# Side-chain substitutions in a minibinder against PTS sugar transporter subunit IIA

## The starting design and its pose

The starting design was a 66-residue, three-helix minibinder that lay against PTS sugar transporter subunit IIA from Bacillales, mainly through its first and third helices. All structures and binding effects described here were predicted by computation, and none was measured.

Target sequence: MKFLDDSLLKFDQEVATPEDAIRLAGGVLLEEGTIDRQYIEAMIQAYHENGPYFVLAPAIAIPHARPEDGVHEASVSCIHLKEPVSFGHQSNDPVKLIFGLGAASSQEHVELLRKLTRVLNNQEYVKRMEQASSFEEFSKIFRESDIT

Starting binder sequence: NEEEEEVEEMLELLLEVAEENGVSSEELKEAFREAAKIISPDGGSDFDRAYNFLFFIAFLILMRYQ

Predicted complex (target, then binder):
């Protein structure tokens, strides 16, 4: 399991579209070797077919696809956006933090959710993540909250 | 089929999450009602909607009770 290690974090990223934000979050996982490219396409297709269902909390998106869509190892990436992006969610837009989630089973999906929600249910950590001014500051928050 | 098995497995896992966190039957019903207000009836397959619905409820339970 690769959970929010420094190599899975991107800070202050610029994207023009919500699809590019998903590609960036999945691209980190692809570069790490935890998913196949088809998994990224599955996440984008799910967004187009189902809408912004994965924008689960204010300013936070957790794009994911099904286990059979090409995952090799359970992993989570995080992209901090320089400018927030609107996915079309009625309540939680715009999105500032994108957590790409890859799991090879429903069991791994839930395990990753357990770990991620321990970080996300601390509103002070989330505020610091959104407001971070450097990669060093951003990455330090995850190490302090590390529940790996 | 595999899609049905994935949805059933996600439901079983959701129930484990609820039990582990001491979530009552009434609290679980409320989480289902909350998720039902948010999940769109349009778009995707029935299995996609069911899986996303259960995934979102697991997220809500973990955010609130963990």
């Amino acid at each position: 399991m690769k959970f929010l290690d420094d190599s899975l974090l991107k800070f202050d990223q610029e994207v023009a579209t919500p699809e590019d934000a998903i590609r960036l979050a999945g691209g980190v996982l692809l570069e790490e070797g935890t998913i196949d490219r088809q998994y990224i396409e599955a996440m984008i297709q799910a967004y187009h077919e189902n809408g912004p269902y994965f924008v689960l909390a204010p300013a936070i998106a957790i794009p994911h696809a099904r286990p059979e869509d090409g995952v090799h190892e359970a992993s989570v990436s995080c992209i901090h956006l320089k400018e927030p992006v609107s996915f079309g969610h009625q309540s939680n837009d715009p999105v500032k933090l994108i957590f790409g989630l890859g799991a090879a089973s429903s069991q791994e999906h839930v395990e990753l959710l357990r770990k991620l929600t321990r970080v996300l249910n601390n509103q002070e950590y989330v505020k610091r993540m959104e407001q971070a001014s450097s990669f060093e500051e951003f990455s330090k928050i995850f190490r302090e909250s590390d529940i790996t | 089929n595999e899609e049905e098995e994935e949805v059933e497995e996600m439901l079983e896992l959701l129930l484990e999450v609820a039990e582990e966190n001491g979530v009552s039957s009434e609290e679980l019903k409320e989480a289902f009602r909350e998720a039902a207000k948010i999940i769109s009836p349009d778009g995707g397959s029935d299995f996609d909607r069911a899986y996303n619905f259960l995934f979102f409820i697991a997220f809500l339970i973990l955010m609130r009770y963990q």

On binder helix 3, Phe55, Phe56, Phe59, Leu62 and Met63 covered a largely nonpolar target surface that included Leu56, Ile62, Leu113 and Leu120. On helix 1, Met10 and Leu13 rested against target Val110. Polar contacts surrounded this patch: binder Glu3, Glu6 and Asp48 formed salt bridges with target Arg66, and binder Glu20 paired with target Arg114.

Each mutant was compared with the template, meaning the best design up to that point.

## Helix 3 and the preceding loop

With F56Y+F59I, the modelled interface deteriorated. Binder Tyr56 kept the contact with target Leu56 and added one with Tyr53. Binder Phe59 had reached target Leu56, Ala57, Ile62, Leu113 and Thr117, whereas isoleucine reached only Leu56 and Leu113. Nearby contacts also shifted, and the backbone hydrogen bond between binder Gly44 and target Glu49 disappeared. The shorter side chain at 59 probably underfilled its site, although the two substitutions were not separated.

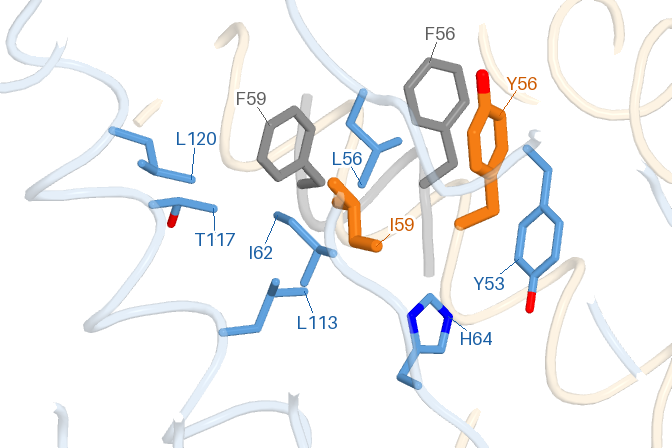
F56Y+F59I is shown with target Tyr53, Leu56, Ile62 and Leu113, with old side chains in gray, new ones in orange and target residues in blue. Each close-up shows one of several predicted models, with close polar atoms joined by dashes; a bond that most other predictions lack is treated as absent in the text.

F59H caused a large deterioration of the modelled interface. Like isoleucine, histidine held on to target Leu56 and Leu113 but lost Ala57, Ile62 and Thr117. New hydrogen bonds from the backbone of binder Leu62 and Met63 to target Asn121 did not compensate. A smaller, polar ring appeared to be a poor replacement for phenylalanine in these hydrophobic surroundings.

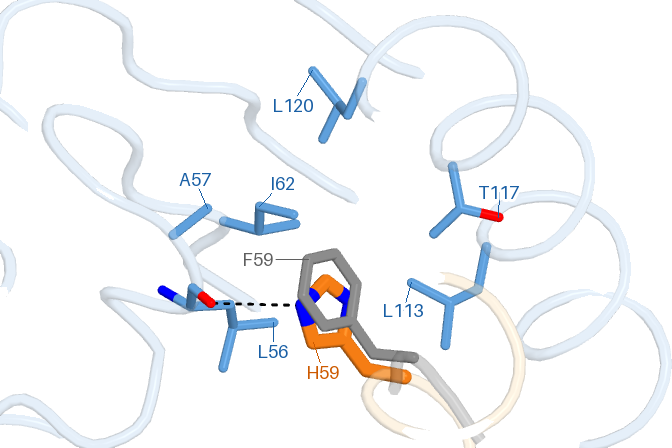
F59H is shown with target Leu56, Ala57, Ile62, Leu113 and Thr117.

G44L+M63Y left the modelled interface about as good as before. Leucine in the binder loop gave up the backbone hydrogen bond to target Glu49. At the end of helix 3, tyrosine retained methionine's packing against target Leu120 and Asn121, lost Thr117 and gained a backbone hydrogen bond to Asn121. Binder Glu6 also picked up contacts with target Pro67 and Glu68. Gains and losses may have balanced, and the template was kept.

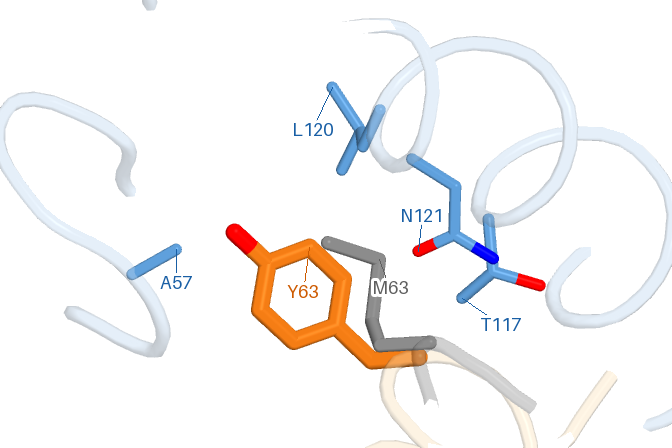
M63Y is shown with target Ala57, Thr117, Leu120 and Asn121.

G43D likewise made no appreciable difference. Binder Gly43 had only grazed target Glu49 and Asn50, and aspartate found no lasting partner. The neighbouring Gly44 again lost its hydrogen bond, which suggested that this bond contributed little. The substitution was not adopted.

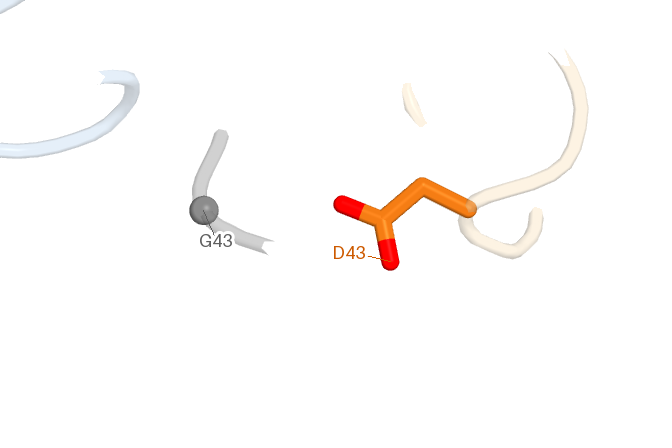
G43D is shown with the old binder laid onto the new pose and no target residue near enough to be drawn.

For Y51S+F55Y, the modelled interface deteriorated sharply. In the template, binder Tyr51 hydrogen-bonded to target Ser106 and His109, while Phe55 sat among target Leu56, His64, Leu101, His109 and Leu113. The mutant could not be placed reliably, so its contacts were unknown. Serine may have been too short to reach the polar partners, or the hydroxyl added at 55 may have been costly to bury.

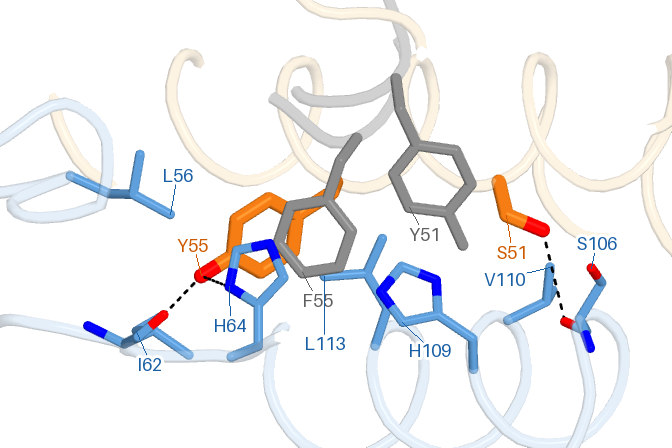
Y51S+F55Y is shown with target Leu56, His64, Ser106, His109 and Leu113.

A similarly large deterioration followed G44T+L62I, which also left the binder's position uncertain. Binder Leu62 had lain against target Leu113, Arg114 and Thr117. Isoleucine branches closer to the backbone and might have disturbed that fit, while threonine might have strained the loop. Since leucine had been accommodated at 44, suspicion leaned toward position 62, but neither substitution was tested alone.

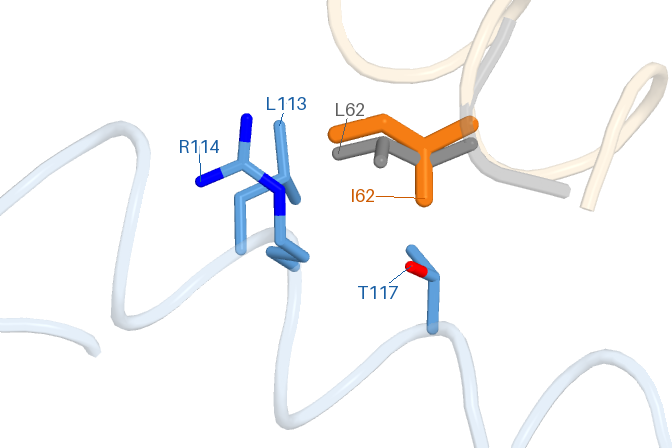
L62I is shown with target Leu113, Arg114 and Thr117.

## Helix 2 and the surroundings of target His64

K37Q+I38F improved the modelled interface. Neither original residue on binder helix 2 had made a persistent target contact, and Gln37 made none either. Phe38, however, packed against His89 in a target loop. The larger aromatic side chain plausibly extended the interface by meeting the histidine ring, though a contribution from Gln37 could not be excluded. This mutant became the template.

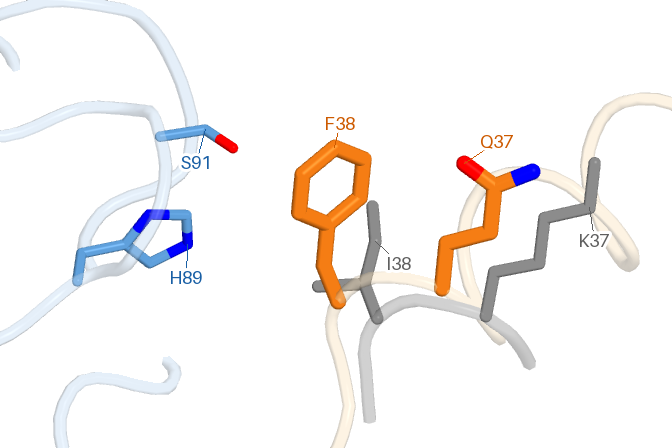
K37Q+I38F is shown with target His89 and Ser91.

The modelled interface was essentially unchanged in quality by E2Q+N52H. Near the binder's N terminus, Gln2 merely brushed target Glu68. On helix 3, His52 preserved asparagine's packing against target Tyr53 and added a hydrogen bond to His64, while the bond from binder Gly44 was lost. The new polar contact brought no net benefit, perhaps because it replaced bonds to water, and neither substitution was retained.

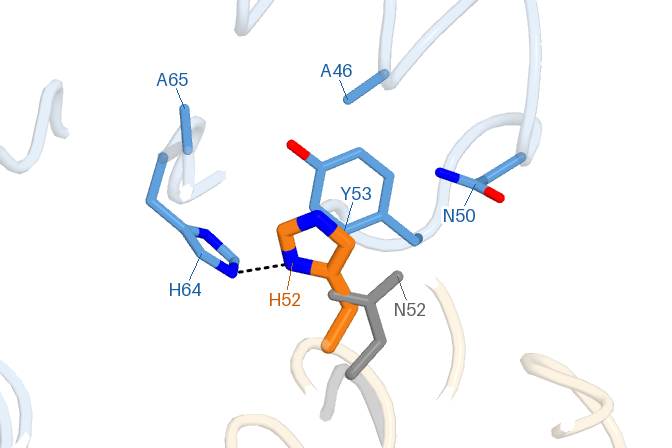
N52H is shown with target Asn50, Tyr53 and His64.

R49K was also neutral and was set aside. Neither arginine nor lysine at this position on binder helix 3 engaged the target consistently, and the exchange preserved the positive charge.

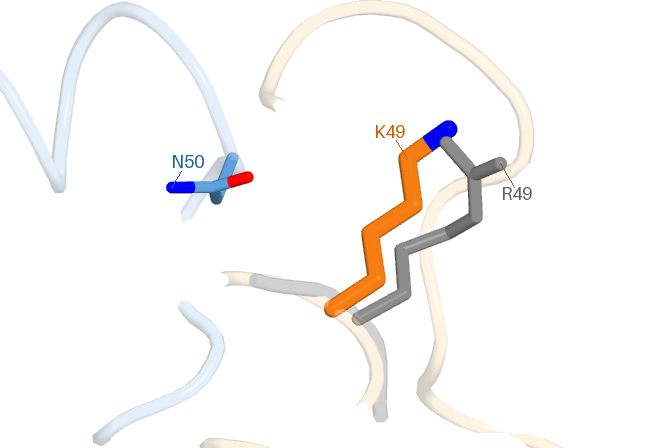
R49K is shown beside target Asn50.

## The aromatic contacts and helix 1

F38H+F59L led to a severe deterioration of the modelled interface. Binder His38 barely reached target His89. Leu59 kept only target Leu56, losing Ala57, Ile62 and Thr117, as isoleucine and histidine had done. Both substitutions may have contributed, but the repeated pattern at 59 suggested that hydrophobicity alone was insufficient and that the site needed the reach of a phenyl ring.

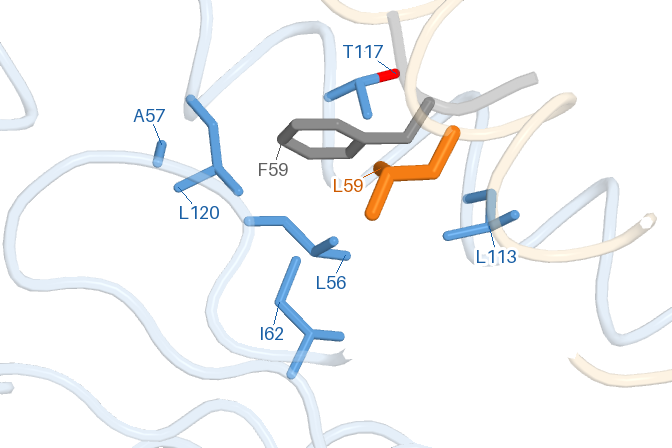
F59L is shown with target Leu56, Ala57, Ile62 and Thr117.

The modelled interface also deteriorated with L13V+F38M, though less steeply. On binder helix 1, the shorter valine still met target Gln107 and Val110 but no longer Ser106. Methionine at 38 made only glancing contact with target His89. Binder Glu6 gained a backbone hydrogen bond to target Ser106 and binder Phe55 touched target Leu101, yet these apparently did not offset the reduced packing at one or both substituted sites.

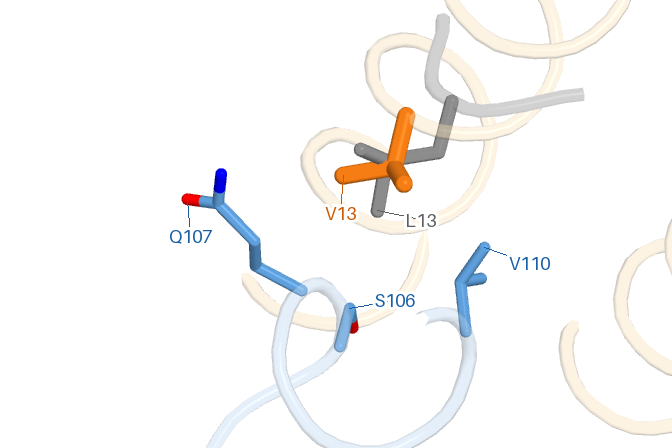
L13V is shown with target Ser106, Gln107 and Val110.

## The binder termini and the target's arginines

With E3Q+Q66E, the modelled interface deteriorated markedly. Binder Gln3 remained against target Arg66 but, being uncharged, lost the salt bridge. The C-terminal Gln66 of the binder had hydrogen-bonded to target Thr117 and the backbone of Arg114, and had packed against Arg118. Glutamate traded all of this for a salt bridge with Arg114. Unlike an amide, a carboxylate cannot donate a hydrogen bond, which may explain the rearrangement. The cost could not be divided between the two termini.

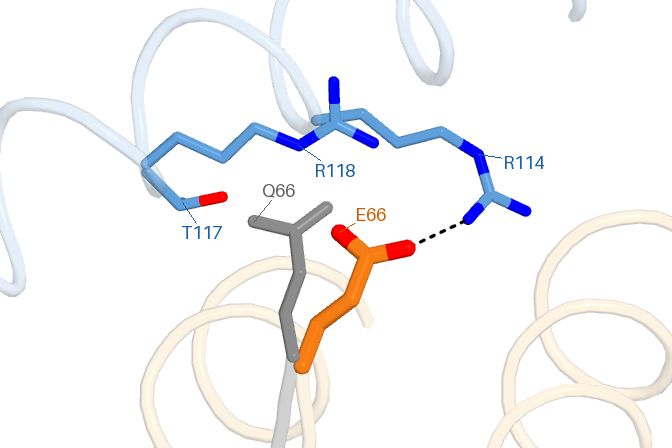
Q66E is shown with target Arg114, Thr117 and Arg118.

E2Q on its own left the modelled interface much as it had been. Binder Glu2 had no regular partner, and glutamine again only skimmed target Glu68. The charge at this position seemed unimportant, and the template stood.

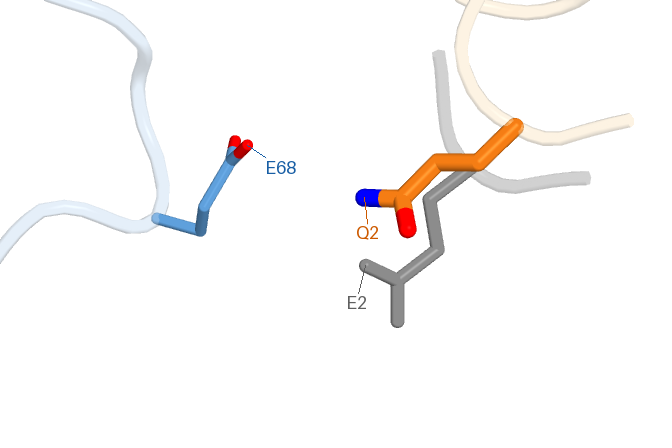
E2Q is shown beside target Glu68.

E6I+Q66K made the modelled interface deteriorate. In this template, binder Glu6 lay near the like-charged target Glu68; isoleucine removed that charge but scarcely touched target Ser106. Binder Lys66 lost the whole glutamine network, possibly through repulsion by target Arg114 and Arg118, and binder Glu3 ceased to pack against target Arg66. Neither charge had reproduced the amide's contacts at the C terminus, although each was tested alongside another substitution.

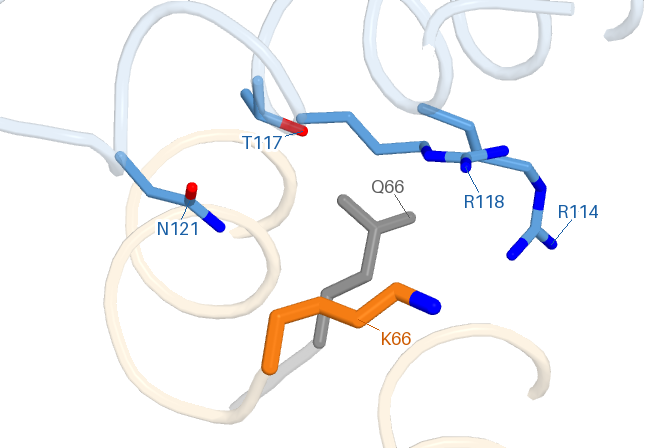
Q66K is shown with target Arg114, Thr117, Arg118 and Asn121.

## Along helix 3

After D48P, the modelled interface deteriorated. Binder Asp48 had formed a salt bridge with target Arg66 despite lying close to the acidic Glu49. Proline packed against target Tyr53 instead, and the hydrogen bond from binder Gly44 was lost. The salt bridge was probably worth more than relief from the repulsion, although proline may also have distorted the start of the helix.

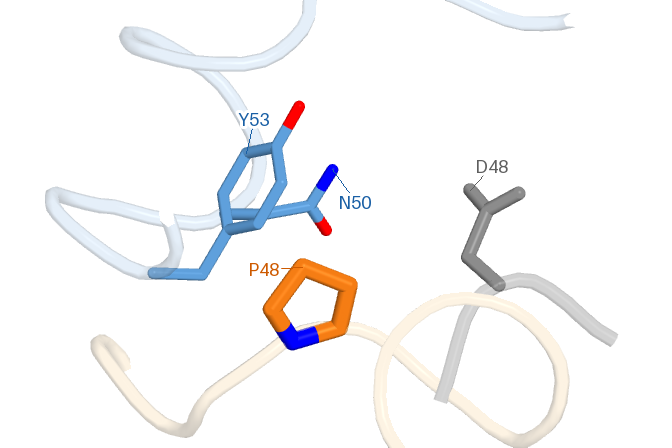
D48P is shown with target Asn50 and Tyr53, with the old binder laid onto the new pose.

A58V brought an improvement in the modelled interface and was carried forward. Binder Ala58 had hardly reached target Leu113, whereas valine packed against target Val110. Its additional methyl groups likely filled spare room beside the hydrophobic contacts already made by binder Met10 and Leu13.

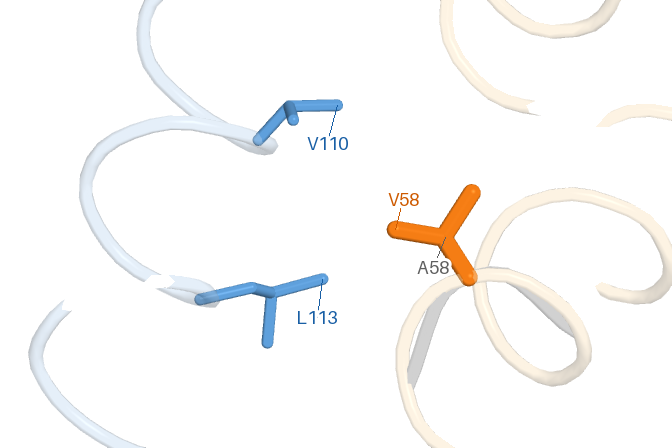
A58V is shown with target Val110 and Leu113.

## The assembled interface

The best design carried K37Q+I38F+A58V. Its modelled interface was better than that of the starting design and was predicted with confidence.

Final binder sequence: NEEEEEVEEMLELLLEVAEENGVSSEELKEAFREAAQFISPDGGSDFDRAYNFLFFIVFLILMRYQ

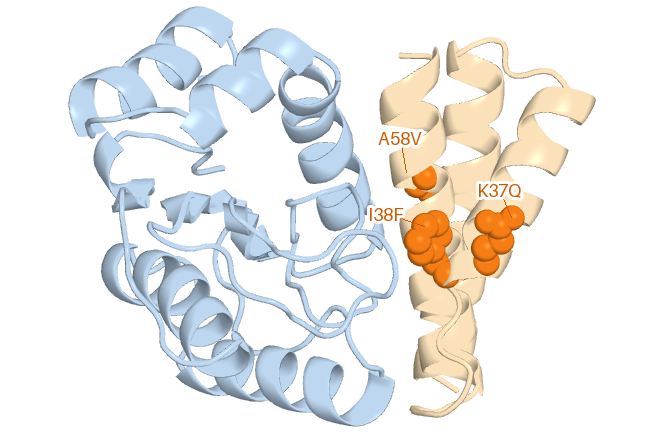
The final complex is shown with the target in pale blue, the binder in pale orange and side chains that differ from the start as orange spheres.

## What the target wants from a binder

The predictions favored a well-filled hydrophobic centre on binder helix 3. The clearest preference was for phenylalanine at 59, reaching target Ala57, Ile62 and Thr117; every mutant with a smaller or more polar residue there deteriorated. Valine was preferred to alanine at 58, against target Val110. Paired substitutions gave less direct support for keeping binder Phe55 and Leu62 in the centre, Leu13 on helix 1 and Phe38 against target His89.

Around this centre, the models favored an acidic residue at binder position 48, and more tentatively at 3, facing target Arg66. They were also consistent with keeping binder Tyr51, which reached target Ser106 and His109, and a neutral amide at binder position 66 beside target Thr117. Binder positions 2, 43 and 49 tolerated the substitutions tried, and extra peripheral hydrogen bonds brought no evident gain. The predictions argued against shrinking the packed side chains, placing either charge on the C-terminal side chain, or giving up the salt bridges to target Arg66.